# Shaping a minibinder against a DUF6916 domain

The target was a DUF6916 domain-containing protein from Rhodospirillales.

Target sequence: MQRVEYTYFAPFVNSTFTAHHADIDVEMDLIQVAKRNLKRNVHLRENPFTLVFRSALKVILPQGMYRMATTGFEPQMIFITAVGADADGIIYHAVFD

Starting binder: DEFYFPGFTMEQLRQLRRNIRAYEENARKGLKELERMLRRRGISGEERANAEQIISDIEAHRDHTEEVLEAVERRMRELEEEAQ

The two are predicted to dock like this:
């Protein structure tokens, strides 16, 4: 089990990941790595962050642990949750506290 | 702290709520099974550590999941009020 920091993901902003969960295989773009200002709870990890993914697939994917892979990236199991949509697709967050 | 749902219809919000509730039920079942494993006679130190890590991960994701569910329900109330 590895704990990763936001700098591990930053080079992959705008990369397309393959997200695998059970019999689901979909593409998602990592569109943002957002550092979090956790004023209410400062005893979590030193540098909490959120990964923001977008999928063009219209179906809302179930939340869960997805195997996320892209070229040059060591595949990681990442928990994602649907949180909204924009003009280009459905938005998912992965929260790292 | 707030999530955006401006692109979700009421039907999409209901589907998301169903997905979240299904996840919570499956997580509850998984926690029961992991707790049963932890009581097993002869469990190795590695097996125990792995089970405890999975339990911790499930519980950590539960907090975020509850935040999202609360936001979904808040958005649904907003849409219902707009329709009056």
């Amino acid at each position: 089990m590895q704990r990763v920091e936001y700098t591990y993901f930053a080079p992959f902003v705008n990369s397309t990941f393959t997200a695998h969960h059970a019999d689901i295989d979909v593409e998602m773009d990592l569109i943002q790595v957002a550092k979090r200002n956790l004023k209410r709870n400062v005893h979590l990890r030193e540098n909490p962050f959120t990964l923001v993914f977008r999928s063009a697939l219209k179906v809302i994917l179930p939340q869960g642990m997805y195997r996320m892979a892209t070229t040059g990236f060591e595949p990681q199991m990442i928990f994602i949750t649907a949180v909204g949509a924009d003009a280009d697709g459905i938005i998912y967050h992965a929260v790292f506290d | 702290d707030e999530f955006y749902f401006p692109g979700f219809t009421m039907e999409q919000l209901r589907q998301l709520r169903r997905n979240i509730r299904a996840y919570e039920e499956n997580a509850r079942k998984g926690l029961k099974e992991l707790e049963r494993m932890l009581r097993r006679r002869g469990i190795s130190g590695e097996e125990r550590a792995n089970a405890e890590q999975i339990i911790s991960d499930i519980e950590a994701h539960r907090d975020h999941t509850e935040e999202v569910l609360e936001a979904v329900e808040r958005r649904m109330r907003e849409l219902e009020e707009e329709a009056q």

The site comprised target strand residues G64, M65, F79, T81 through A85 and I90, along with loop residues M1 and I60 through Q63. The 84-residue binder met it with an N-terminal loop and two helices.

All structures and binding outcomes here were computed, and none was measured. Each candidate was made from, and compared with, the parent, meaning the best design up to that point. Swaps always refer to binder residues.

## 1. Y23F

Y23, on binder helix 1, rested against target Q63 and F79. Changing it to phenylalanine was computed to be unfavorable. The candidate could not be placed reliably on the target. Since the ring remained, the missing hydroxyl may have mattered at this partly polar patch.

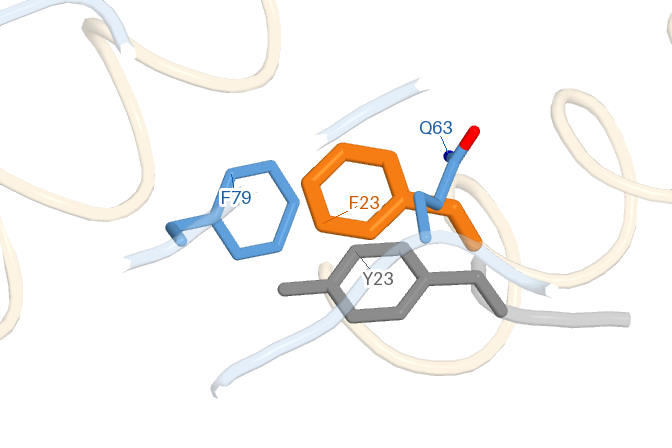
Y23F beside target Q63 and F79, with the old side chain gray, the new one orange and target residues blue. Throughout, dashed lines are the polar contacts of just the one model drawn; the description keeps to bonds found in a majority of the models.

## 2. Y23S/H64R

This candidate shrank Y23 and replaced helix 2's H64, which touched target V95. It ranked far worse, with no dependable bound structure. Serine could have left target F79 exposed, or arginine could have brought charge to a greasy surface; the two effects were not separated.

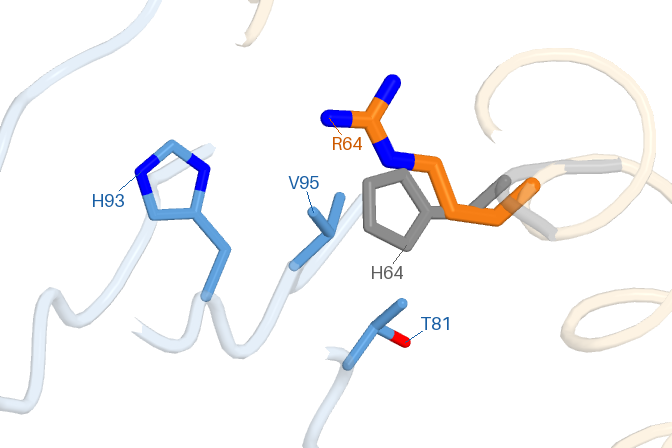
H64R, overlaid on the parent's pose, near target T81, H93 and V95.

## 3. Y4F/H61V

Binder loop residue Y4 only grazed target V83, while H61, on helix 2, lay against target F79. The pair of swaps was computed to be strongly unfavorable, and the binder's position became uncertain. Valine is short and a modest helix former, which may have hurt, although Y4F could also have contributed.

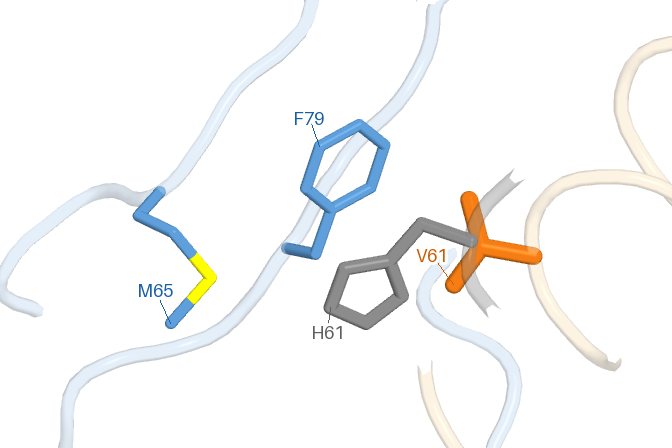
H61V near target M65 and F79.

## 4. I54A

I54, on binder helix 2, had no lasting contact with the target. The alanine candidate ranked better and became the parent. A54 made no lasting contact either, so any benefit was presumably indirect, perhaps through alanine's preference for helices.

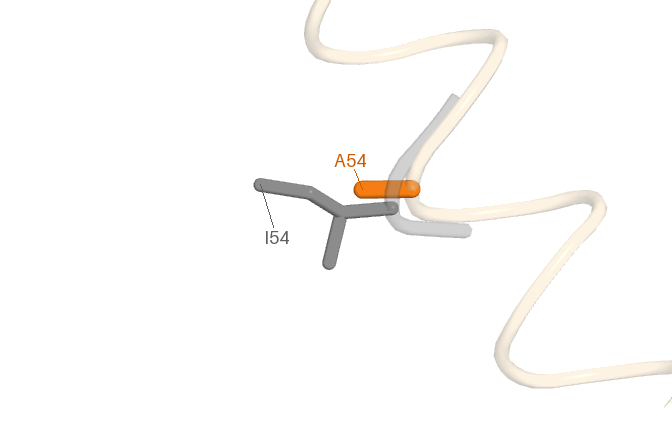
I54A, with no target residue close enough to draw.

## 5. Y4D

In the new parent, Y4 packed against target V83 and shared a backbone hydrogen bond with it. With aspartate there, the binder was predicted to bind much more weakly. No trustworthy placement emerged. A charge beside the nonpolar valine may have been costly to shield from water.

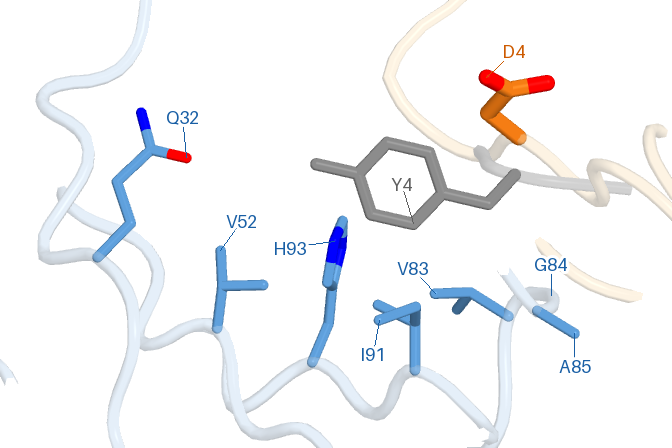
Y4D, overlaid on the parent's pose, near target V83, G84, A85 and H93.

## 6. Q53D/H61N

Both swaps fell on helix 2, where Q53 had no regular target partner and H61 leaned on target F79. The candidate ranked worse. D53 brushed target M1, and N61 still reached F79. Both new residues favor helices less than the old ones, a possible cost that contacts alone would not reveal.

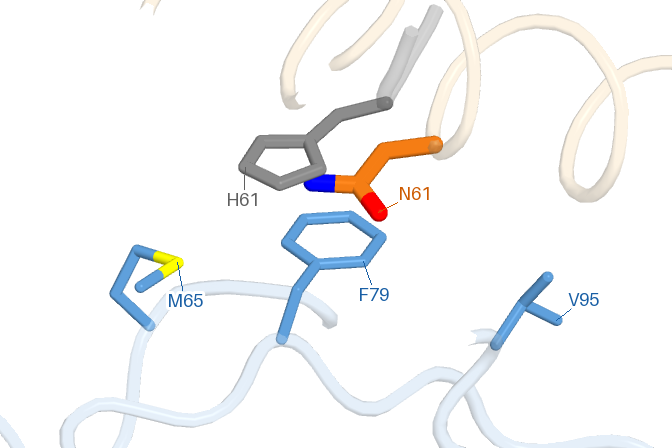
H61N near target M65, F79 and V95.

## 7. Y4N/H61N

Asparagine replaced both Y4, the partner of target V83, and H61, the partner of target F79. This was computed to be highly unfavorable, and the complex could not be modelled with confidence. Two rings had given way to small amides, and either change might have loosened the fit.

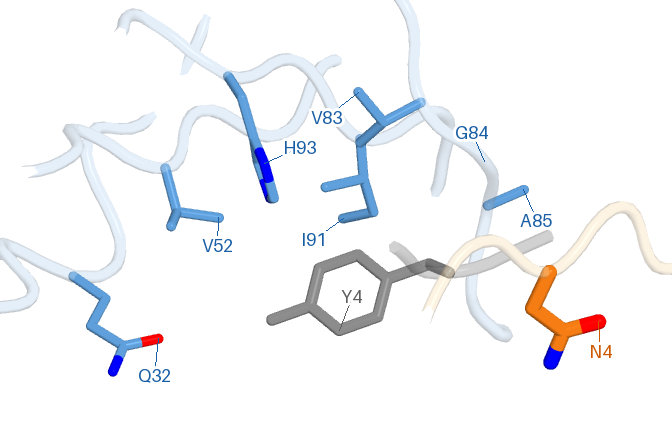
Y4N near target V83, G84, A85 and H93.

## 8. N19E/A22E

On binder helix 1, N19 sat against target P62, whereas A22 made no persistent contact. The double glutamate ranked far worse, leaving the binding arrangement unresolved. Target I60, L61 and P62 offer no positive charge, so this loop may have been a poor neighbor for carboxylates.

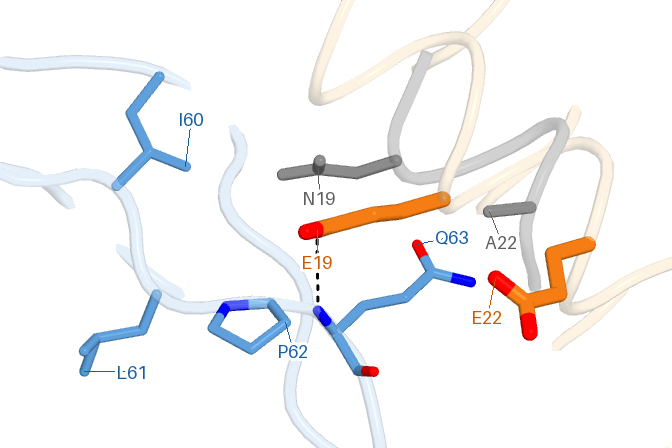
N19E/A22E near target I60, L61, P62 and Q63.

## 9. D1W/V68W

Tryptophan went in at D1, which had no stable contact, and at V68, which packed against target T81 from helix 2. Predicted binding was much weaker, and no convincing complex formed. Crowding at position 68 was a plausible cause, but neither swap was tested alone.

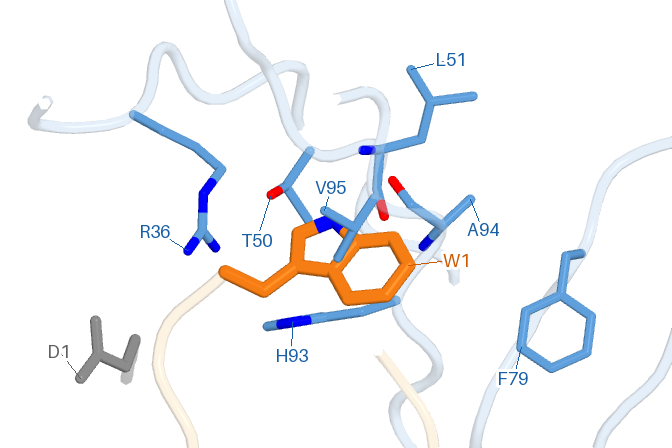
D1W, overlaid on the parent's pose, near target R36, F79, H93 and V95.

## 10. Y4E/G7R

In the binder loop, Y4 held target V83 by backbone and packing contacts, and G7 skimmed target A85. The combination was computed to be unfavorable.

E4 kept the backbone hydrogen bond but not the packing, while R7 lay against target A85 and D86. Binder T65 gained packing with target Q63, and binder L16 lost target A82. The new contacts apparently did not offset the lost nonpolar ones, or perhaps the loss of glycine's flexibility.

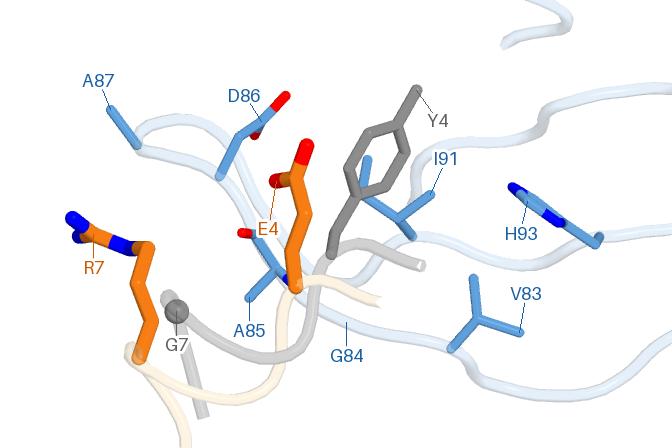
Y4E/G7R near target V83, G84, A85 and D86.

## 11. Y23F

The hydroxyl of Y23, beside target Q63 and F79, was removed again, now in the parent carrying A54. The candidate ranked worse. This time the structure was interpretable, and F23 touched both target residues. The contacts therefore did not explain the drop, though both tests pointed to a preference for tyrosine.

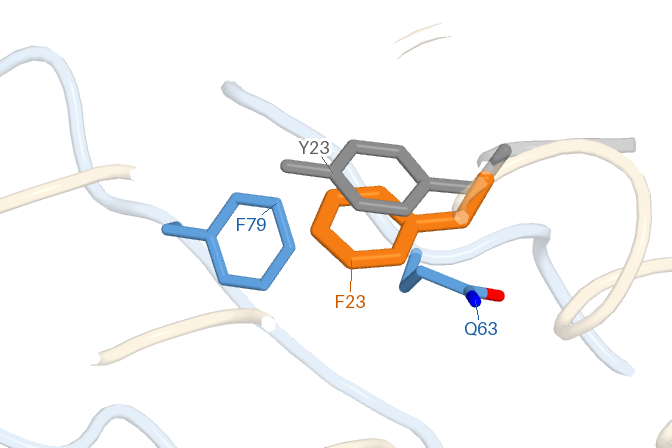
Y23F beside target Q63 and F79.

## 12. Q12R/I20A

On helix 1, Q12 packed against target I60, and I20 lightly touched target Q63. These swaps were predicted to weaken binding greatly. The binder shifted: R12 left I60 and hydrogen-bonded to the backbone of target K58, while A20 stayed marginally in touch with Q63. Losing the I60 packing may have outweighed the new bond, though I20A could have shared responsibility.

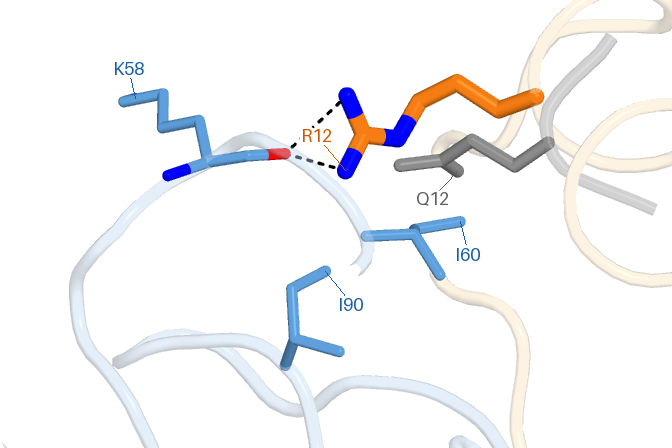
Q12R near target K58, I60 and I90.

## 13. Y4N/N19E

This candidate altered Y4, next to target V83, and N19, next to target P62. It ranked far worse and had no reliable placement. Each swap had already appeared in another low-ranking pair, but never alone, so their separate effects remained unknown.

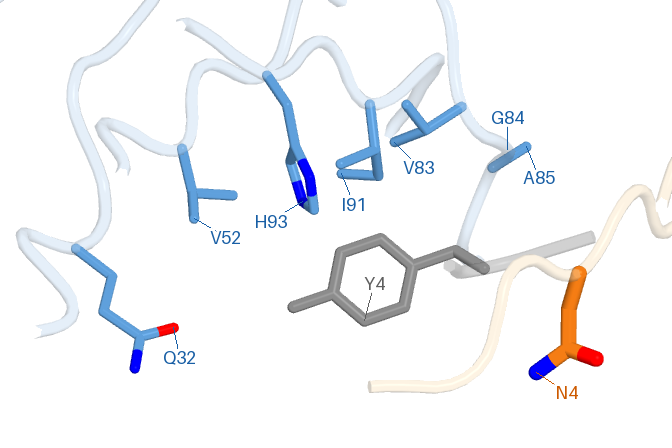
Y4N near target V83, G84, A85 and H93.

## 14. H61N

Here only H61, against target F79, was replaced. The swap was computed to be strongly unfavorable. N61 still touched F79, suggesting that histidine's ring fitted that aromatic surface, or supported the helix, better than an amide did. Why the penalty was smaller alongside Q53D was unclear.

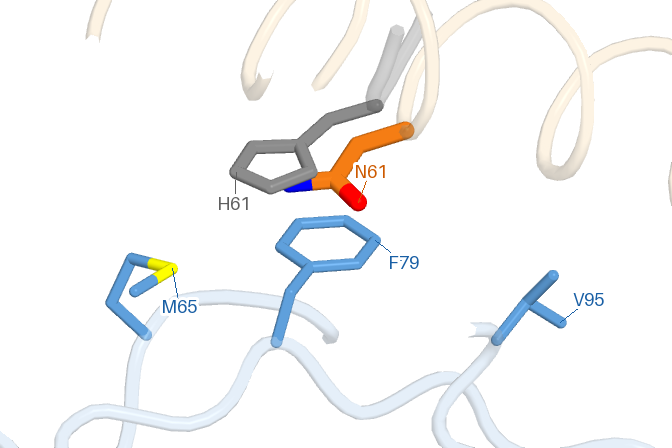
H61N near target M65, F79 and V95.

## 15. Y4S/L16Q

Y4 had its packing and backbone bond with target V83, and L16, on helix 1, rested on target A82. The candidate was predicted to bind more tightly, and both swaps passed into the parent.

S4 had no lasting target contact, showing that the tyrosine was dispensable in this setting. Q16 hydrogen-bonded to target T81 and the backbone of A82. An amide can satisfy exposed polar groups on a strand as leucine cannot, a plausible source of the gain, although neither swap was isolated.

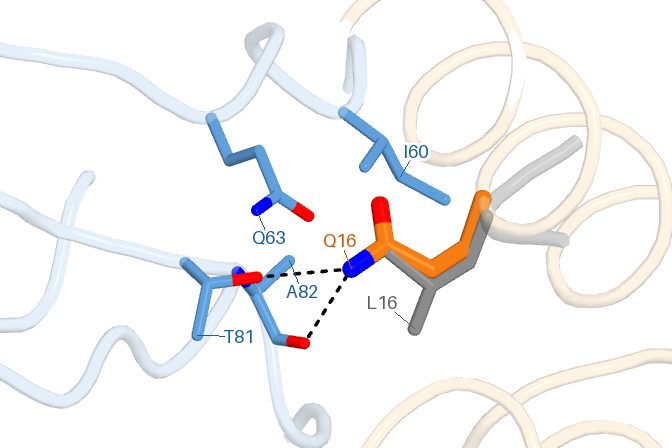
L16Q near target I60, Q63, T81 and A82.

## 16. Q16L/T65Q

Q16 was bonded to target T81 and A82, while helix 2's T65 packed against target Q63 and hydrogen-bonded to it. Restoring leucine and lengthening residue 65 ranked far worse.

L16 packed on target A82, Q65 turned its bonding and packing to target T81, and the binder moved. Binder S4 took over P6's backbone bond to target A85, while binder F5 and P6 gained packing with target G84 and A85, respectively. Binder F8 lost target I90, and binder Q15 lost target I60. The original polar pairings may have held the binder in register.

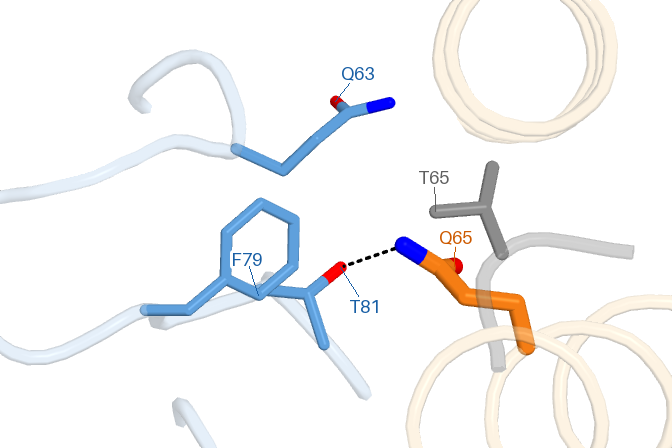
T65Q near target Q63, F79 and T81.

## 17. D1S/E67R

In the parent, D1 lay against target R40 and formed a salt bridge with it, while E67, on helix 2, had no consistent partner. The candidate ranked far better, and both swaps were kept.

Neither new residue held a target contact. Elsewhere, binder I20 packed against target Q63, and binder H64 gained a hydrogen bond to Q63 and packing with target F79. Releasing the terminus or changing the helix's charge may have let the binder settle more closely, but the cause was not isolated.

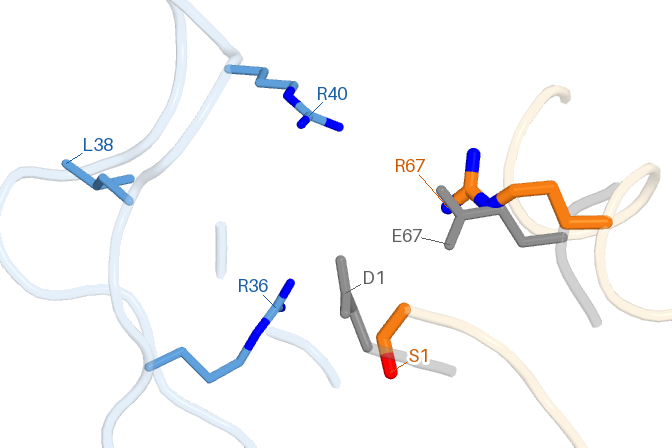
D1S/E67R, with target R36, L38 and R40 drawn.

## What this target wants

The best design carried D1S/Y4S/L16Q/I54A/E67R. It ranked far better than the start, and its interface was predicted with confidence.

Final binder: SEFSFPGFTMEQLRQQRRNIRAYEENARKGLKELERMLRRRGISGEERANAEQAISDIEAHRDHTERVLEAVERRMRELEEEAQ

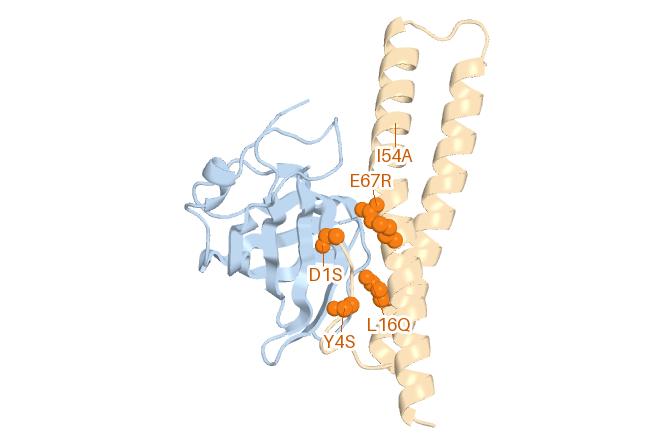
The final complex, with the target pale blue, the binder pale orange and side chains differing from the start as orange spheres.

The predictions favored an aromatic binder loop over the target's nonpolar surface. F3 and F5 covered target V83, F8 covered target I60, G84, A85 and I90, and P6 made a backbone bond to A85. These loop residues were never varied.

On the helices, the predictions favored rings around target F79, particularly tyrosine at binder position 23 and histidine at 61, joined by H64. Neutral polar side chains supplied hydrogen bonds: binder Q16 and N19 to the backbones of target A82 and I60, respectively, H64 to target Q63 and T81, and T65 to Q63. Binder Q12 and Q15 packed against target I60, I20 against Q63, and the compact V68 against T81.

The clearest swaps to avoid were Y23F, H61N and Y4D, each computed to be unfavorable alone. Paired swaps suggested, less firmly, avoiding charge at binder positions 12, 19 and 64 and extra bulk at 65 and 68. The predictions did not require the terminal salt bridge, and they favored alanine at 54 even without a direct target contact.